Client: The target is a NUDIX domain-containing protein from Rhizobiaceae: MEAKLPRTRPLLAEIARTGIYVPDALRQQVGALCYRVNMATNEVEILLITTRKSHRWAIPKGWPMGGKAPHEAAKQEALEEAGVSGKISKKVFGHFTYLKYLPDGERVPCMVQVHLLRVEFTVAAYKERGQREIIWCSCFEAAIKVNEPELKGLFRLLYDRHRAGRLR

The starting minibinder is: SAAQVVYQARAIVVILEIELELGDYGLNNRQAYNALKRALAFLERSFERAKDSMTPEQVEQYRDFLRRMRKLVRKWKRKVEAE

Folding the sequences together gives this model.
């Protein structure tokens, strides 16, 4: 049983009333930016999936897992949600934030810690098979499809690293 | 720490972007504009105090948050002027 989240006051209103700039904590998640390099074109491609409820384009992501390092949790999410796996980086690639809608209509800001996953194989049988649309697309197409400005920026950063020969 | 300062800037800017997009913050446009200006001033002062302890990557991240905050301030200035 999860504890009910306390209702938070808007940060903008608190700044207006008191001048205090301490925001409520962002809810932490982990995510895998899954990529592959098309050997014929030397272009990087990004894996996107749809979210189950709002049917919006995103990367595989979820809550932290007890007993797992963040990058291992991100790798597990990629396997469970998209049926892909490979080499996950321990280094944090970046972050993005989004607004998660809870079942009761409450809105919770989440920050996703993103790790790069170079995809090496796919798995036919995985937990969420058939529950999500899955596509491979260019960094530019991915940036158009997602809504979060910071996530668009991570796709551009990946592209730039690939162009500079710094993608590992 | 510098990482904490960058995190705080991210939280402030992103939460404000979300609240302004949703419109559910209980202020008129002038009140929102004034609050956004106060938030920007706070972020600018925090940057000046901490930037010497930041890596180049952290500085660039913070500058992106400042640019996004300035964009919000300009947008709300225009909303106030249109009233």
């Amino acid at each position: 049983m999860e504890a009910k989240l306390p209702r938070t006051r808007p940060l903008l209103a608190e700044i207006a009333r008191t001048g205090i700039y301490v925001p409520d904590a962002l809810r932490q998640q982990v995510g895998a930016l899954c990529y592959r390099v098309n050997m014929a074109t030397n272009e990087v491609e990004i894996l996107l999936i749809t979210t189950r409820k709002s049917h919006r384009w995103a990367i595989p992501k979820g809550w932290p897992m007890g007993g797992k390092a963040p990058h291992e949790a991100a790798k597990q999410e990629a396997l469970e949600e998209a049926g892909v796996s490979g080499k996950i980086s321990k280094k944090v690639f970046g972050h993005f934030t989004y607004l998660k809608y809870l079942p009761d209509g409450e809105r919770v800001p989440c920050m996703v810690q993103v790790h790069l996953l170079r995809v090496e194989f796919t798995v036919a049988a995985y937990k969420e098979r058939g529950q999500r649309e899955i596509i491979w697309c260019s960094c530019f197409e991915a940036a158009i499809k997602v809504n979060e400005p910071e996530l668009k920026g991570l796709f551009r950063l990946l592209y730039d690293r690939h162009r500079a020969g710094r993608l590992r | 720490s510098a990482a904490q300062v960058v995190y705080q800037a991210r939280a402030i800017v992103v939460i404000l972007e979300i609240e302004l997009e949703l419109g559910d913050y209980g202020l008129n446009n002038r009140q929102a504009y004034n609050a956004l200006k106060r938030a920007l001033a706070f972020l600018e002062r925090s940057f000046e105090r901490a930037k010497d302890s930041m890596t180049p990557e952290q500085v660039e991240q913070y500058r992106d948050f400042l640019r996004r905050m300035r964009k919000l301030v300009r947008k709300w200035k225009r909303k106030v002027e249109a009233e």

Consultant: All structures and binding outcomes here are computed rather than measured.

Client: The binder's loop residue Y25 rests against target P10 and L12. Would Y25H change predicted binding?

Consultant: Essentially no. Histidine keeps L12 but loses P10, so that contact looks dispensable. The starting design remains the running best.

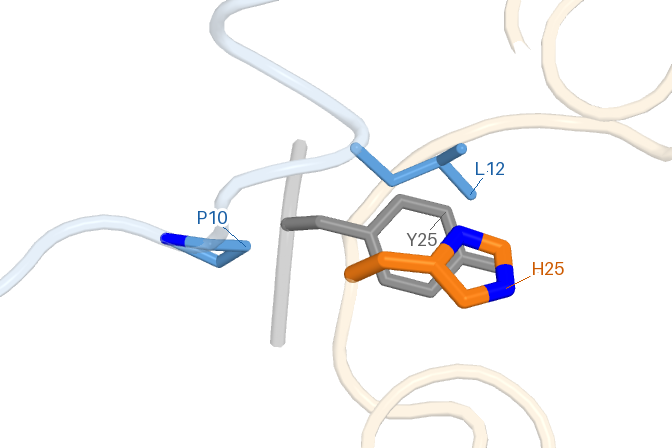
Y25H beside target P10 and L12, with the old side chain gray, the new one orange and target residues blue. In every panel, a dashed line is a polar contact in that particular model; only those that persist from model to model count as bonds in the text.

Client: In the binder's first helix, E19 touches target P10 and L11 and hydrogen-bonds to the backbone of L11 and L12. Does E19Y compromise binding?

Consultant: Yes, the prediction is weaker, and the binder has no reliable placement. A bulky ring probably cannot reproduce the carboxylate's hold on that backbone.

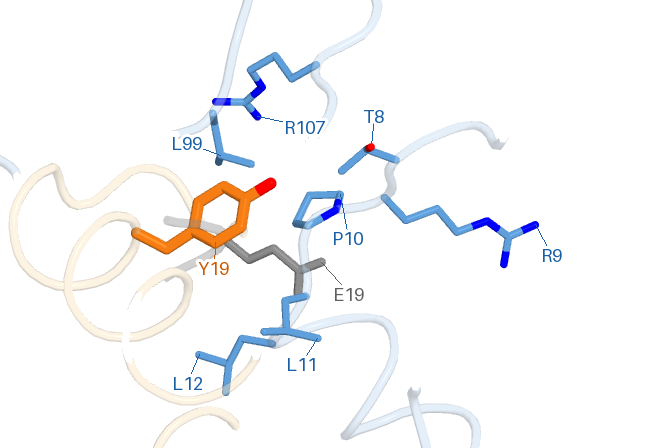
E19Y with target P10, L11, L12 and nearby residues.

Client: Is E19V, replacing that same hydrogen-bonding glutamate, predicted to strengthen or weaken binding?

Consultant: To weaken it, again with an uncertain pose. Valine is small but has no polar side-chain atoms, which suggests the lost hydrogen bonds matter beyond any question of bulk.

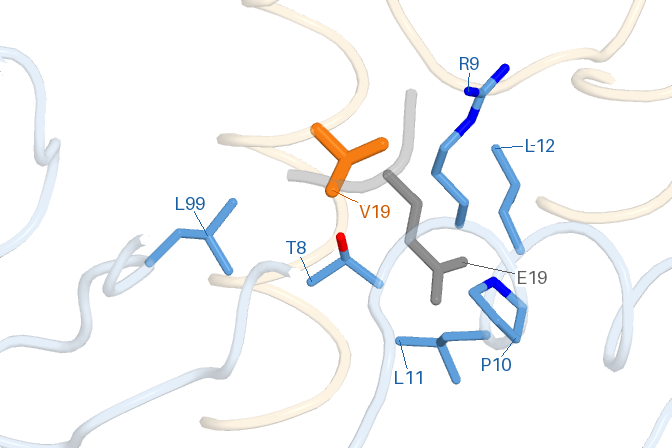
E19V with target P10, L11, L12 and nearby residues.

Client: Binder L27, in the loop, touches target L12, A13 and A16. Would L27V make a difference?

Consultant: Hardly any is predicted. Valine keeps L12 and A13 but misses A16, and binder Y25 slips off target P10. A shorter hydrophobic side chain seems sufficient.

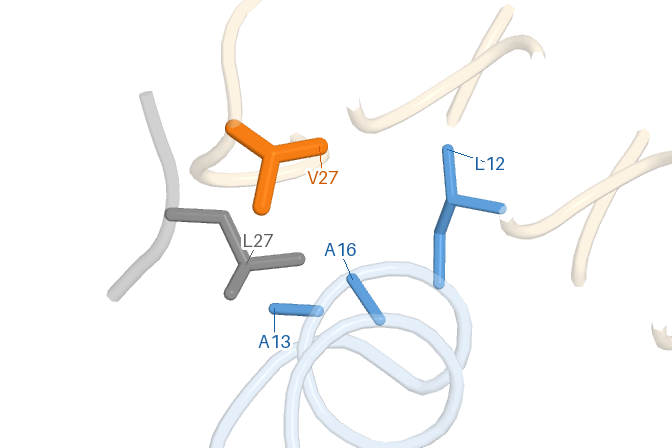
L27V beside target L12, A13 and A16.

Client: Does Y25Q, removing the binder's ring from target P10 and L12, compromise binding?

Consultant: No, it is predicted to match the running best. Glutamine only grazes target P10, L12 and A13, and binder E19 loses its hydrogen bond to L12. The ring apparently contributes little.

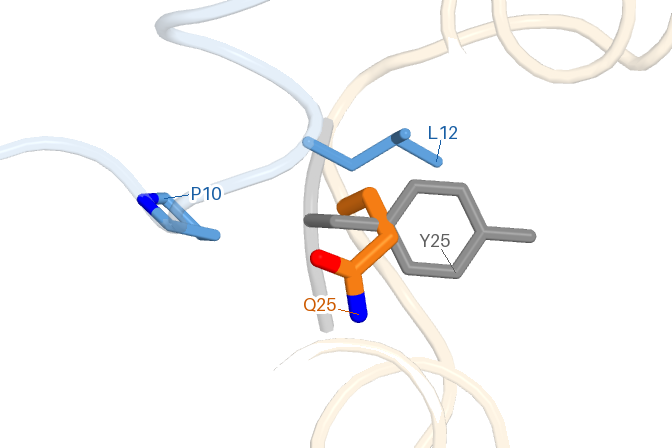
Y25Q near target P10 and L12, with the old binder laid onto the new pose.

Client: A35, in the binder's second helix, sits against target L12, I15 and A16. Should A35D strengthen or weaken binding?

Consultant: It is predicted to weaken it, leaving no dependable pose. Aspartate would probably bury a charge among nonpolar side chains that cannot compensate for its lost water.

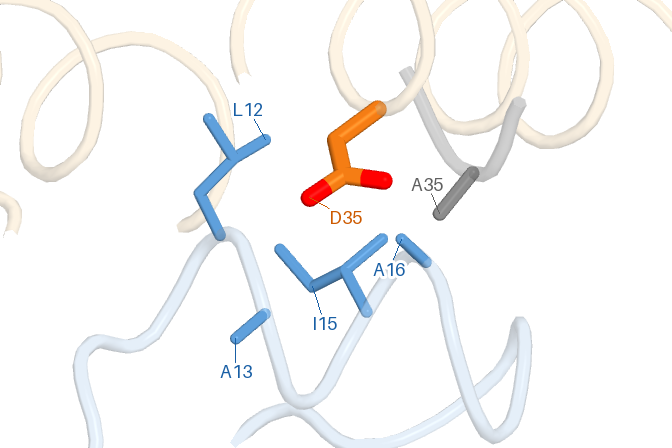
A35D with target L12, A13, I15 and A16.

Client: Further along that helix, binder F42 leans on target Y21. Would F42V bind any differently?

Consultant: Not appreciably, by the prediction. Valine touches target I20 instead, so the contact between the two rings seems optional.

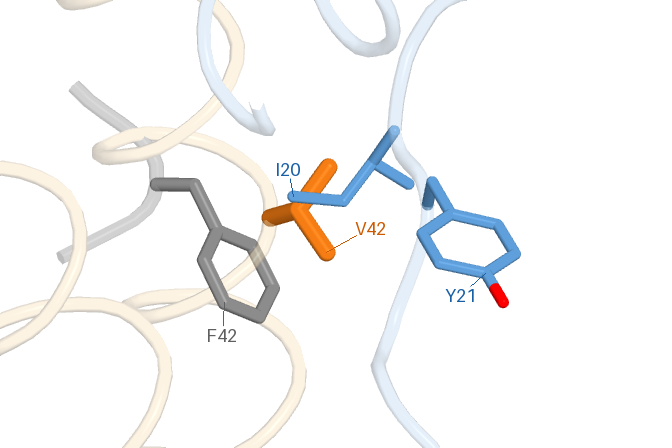
F42V near target I20 and Y21.

Client: Does F42I, also giving up the ring against target Y21, compromise binding?

Consultant: No, predicted binding holds level. Isoleucine merely brushes target G19, I20 and Y21, further suggesting that hydrophobic packing here adds little.

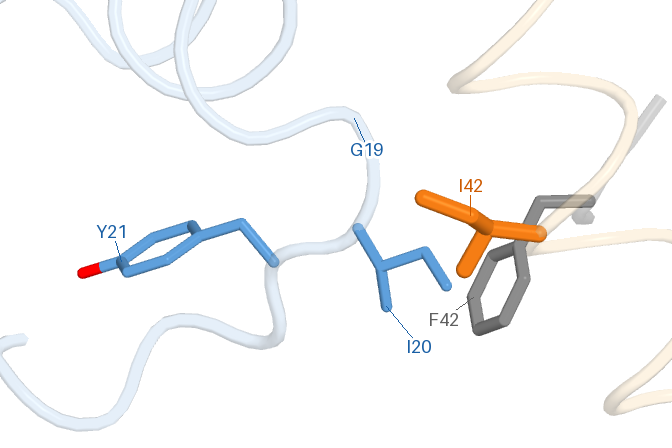
F42I near target G19, I20 and Y21.

Client: Binder R38, in the second helix, hydrogen-bonds to the backbone of target I15 and A16. Is R38K expected to strengthen or weaken binding?

Consultant: Neither; the prediction stays about the same. Lysine keeps the bond to A16 and lies against I15, while binder I12 loses target P23. Either long, positive side chain can plausibly serve these backbone carbonyls.

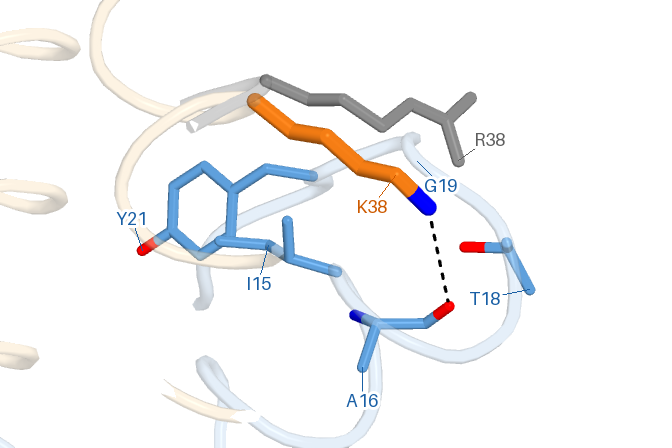
R38K with target I15, A16, T18, G19 and Y21.

Client: Would F42M, putting a flexible chain where the binder's ring meets target Y21, alter binding?

Consultant: Essentially no change is computed. Methionine keeps Y21, while binder Y25 loses target P10 and binder A35 loses target I15. None of these swaps carries forward.

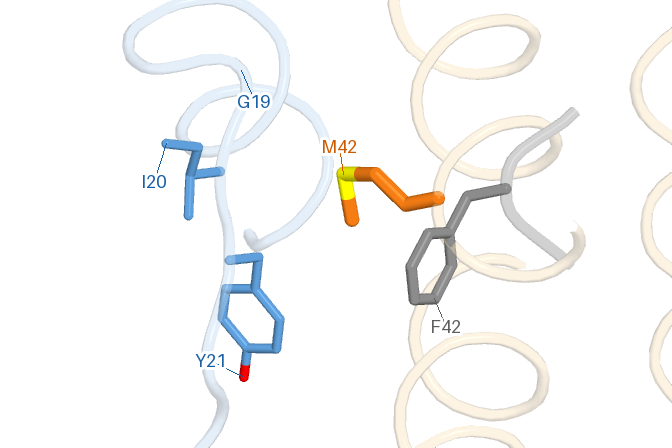
F42M near target G19, I20 and Y21.

Client: Binder V14, in the first helix, touches T97 on a target strand. Does V14F compromise binding?

Consultant: No, it is a large predicted improvement, and becomes the running best. Phenylalanine spreads across target T97, Y98, L99 and P109. The ring likely buries a largely nonpolar stretch of sheet that valine is too short to cover.

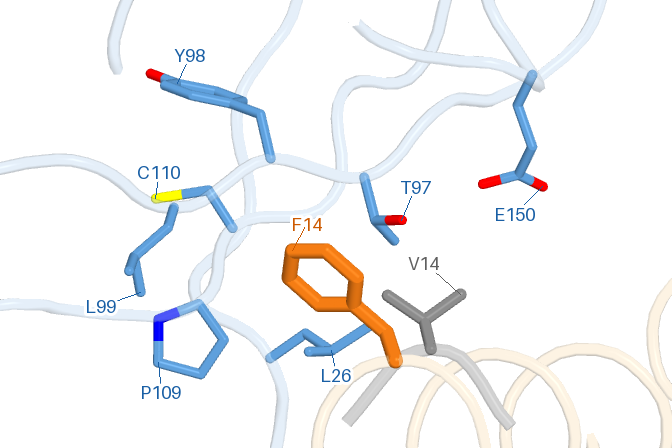
V14F with target T97, Y98, L99, P109 and nearby residues.

Client: Binder A39, in the second helix, only skims target I15 and Y21. Is A39K predicted to strengthen or weaken binding?

Consultant: To weaken it. Lysine makes fuller contact with both, but binder L22 loses target R107. Its length or charge may sit poorly beside these hydrophobic residues, though the contacts don't settle the cause.

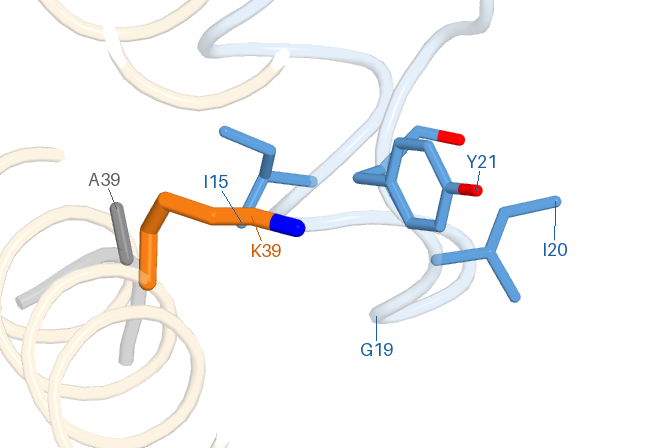
A39K beside target I15, G19, I20 and Y21.

Client: Binder E19 still touches target P10 and L11 and bonds to the L11 and L12 backbone. Would E19W bind differently from the running best?

Consultant: Yes, far more weakly in the prediction, with no trustworthy pose. Tryptophan probably combines a loss of hydrogen-bond acceptors with too much bulk.

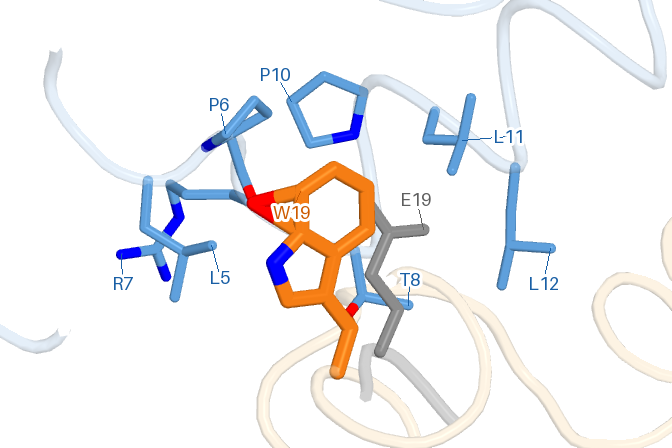
E19W with target P10, L11, L12 and nearby residues.

Client: Does E19D, shortening the side chain that makes those backbone bonds, compromise binding?

Consultant: No, it is a predicted improvement, and joins V14F in the running best. Aspartate keeps both hydrogen bonds and touches target P10 and L12. All four swaps here fit a need for a carboxylate, and the shorter one may hold its position with less loss of flexibility.

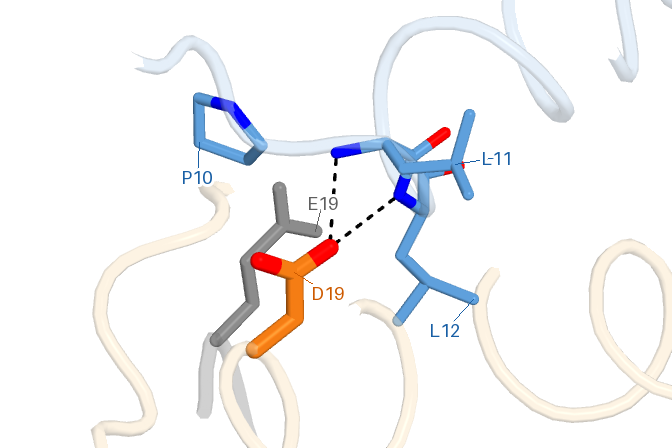
E19D beside target P10, L11 and L12.

Client: Binder I15, in the first helix, nestles among target L11, P23, L26 and P109. Should I15K strengthen or weaken binding?

Consultant: The prediction is weaker. Lysine keeps only L11 and P109, and binder L27 loses target A13. Binder I12 gains target L11 and binder R68 forms a salt bridge with target E150, but these apparently cannot offset a charge in a hydrophobic pocket.

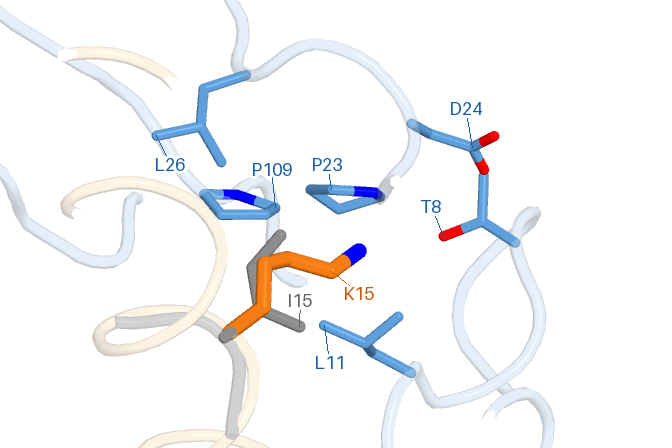
I15K with target L11, P23, L26, P109 and nearby residues.

Client: Earlier in that helix, binder Y7 lies against target L26 and M111 and hydrogen-bonds to the L26 backbone. Would Y7N change binding?

Consultant: Yes, it is predicted to bind more weakly. Asparagine touches target H95 and M111 but loses both interactions with L26. It seems too short to do tyrosine's two jobs.

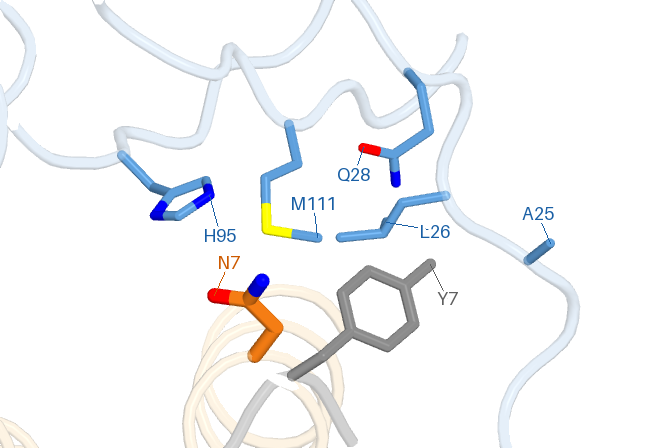
Y7N with target L26, H95, M111 and nearby residues.

Client: In the running best, binder R38 touches target I15 and Y21 and bonds to the I15 backbone. Does R38K compromise binding in this setting?

Consultant: No, the two are predicted to be about equal. Lysine keeps both contacts without the hydrogen bond, so that bond looks expendable. Arginine stays.

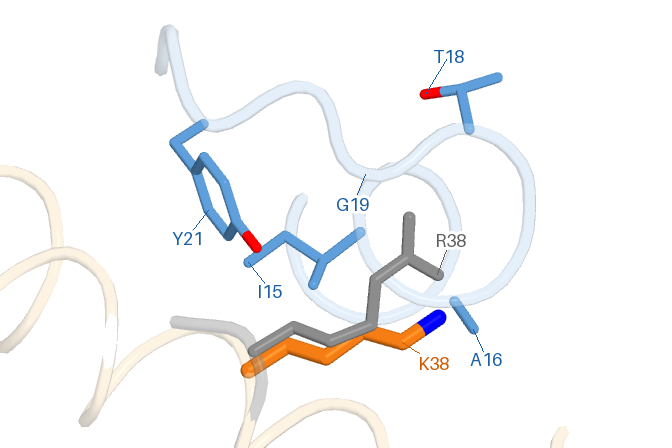
R38K with target I15, Y21 and nearby residues.

Client: Binder F42 still rests on target Y21. Is F42R predicted to strengthen or weaken binding?

Consultant: To strengthen it, making this the running best. Arginine stays against Y21 and adds a hydrogen bond to its backbone. That bond is the likely gain, since none of the hydrophobic side chains tried here can donate one. Other contacts shift too: binder A11 gains target P23, binder R38 gains G19, binder I15 trades P23 and P109 for D24, and binder L27 loses A13.

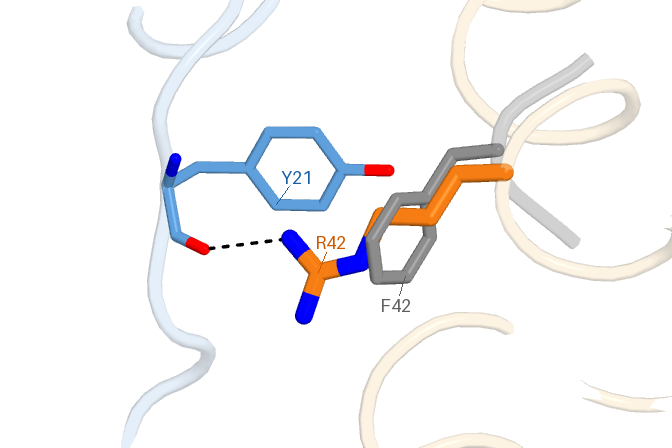
F42R beside target Y21.

Client: Which design is best overall?

Consultant: The one carrying V14F, E19D and F42R. It has a confidently modelled interface and is predicted to bind far better than the start: SAAQVVYQARAIVFILEIDLELGDYGLNNRQAYNALKRALARLERSFERAKDSMTPEQVEQYRDFLRRMRKLVRKWKRKVEAE

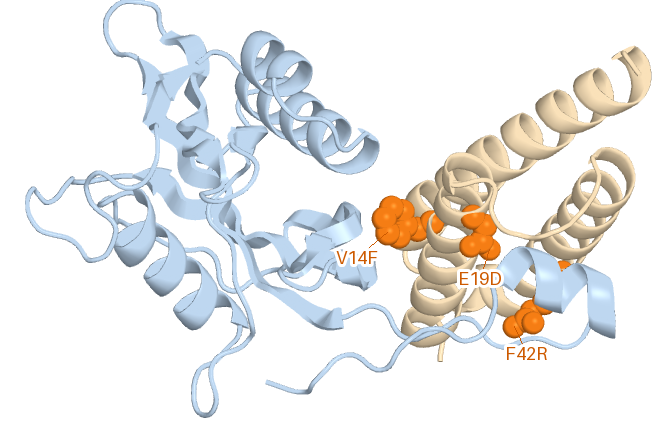
The final complex, with the target pale blue, the binder pale orange and side chains that differ from the start as orange spheres.

Client: What does this target want from a binder?

Consultant: The predictions favor hydrophobic coverage combined with hydrogen bonds to the target's backbone. On the binder's first helix, that means phenylalanine at 14 over target T97 to L99 and P109, isoleucine at 15 against target L11 and L26, and tyrosine at 7 reaching target L26 and M111. Position 19 favors an acid, preferably aspartate, bonded to the backbone of target L11 and L12.

On the second helix, they favor keeping alanine at 35 and 39, facing target I15, and placing arginine at 42 to reach the backbone of target Y21. Binder positions 25, 27 and 38 tolerate the swaps tried. The changes to avoid are aromatic or nonpolar residues at 19, a short polar residue at 7, and charges against the hydrophobic surface, such as lysine at 15 or 39 and aspartate at 35.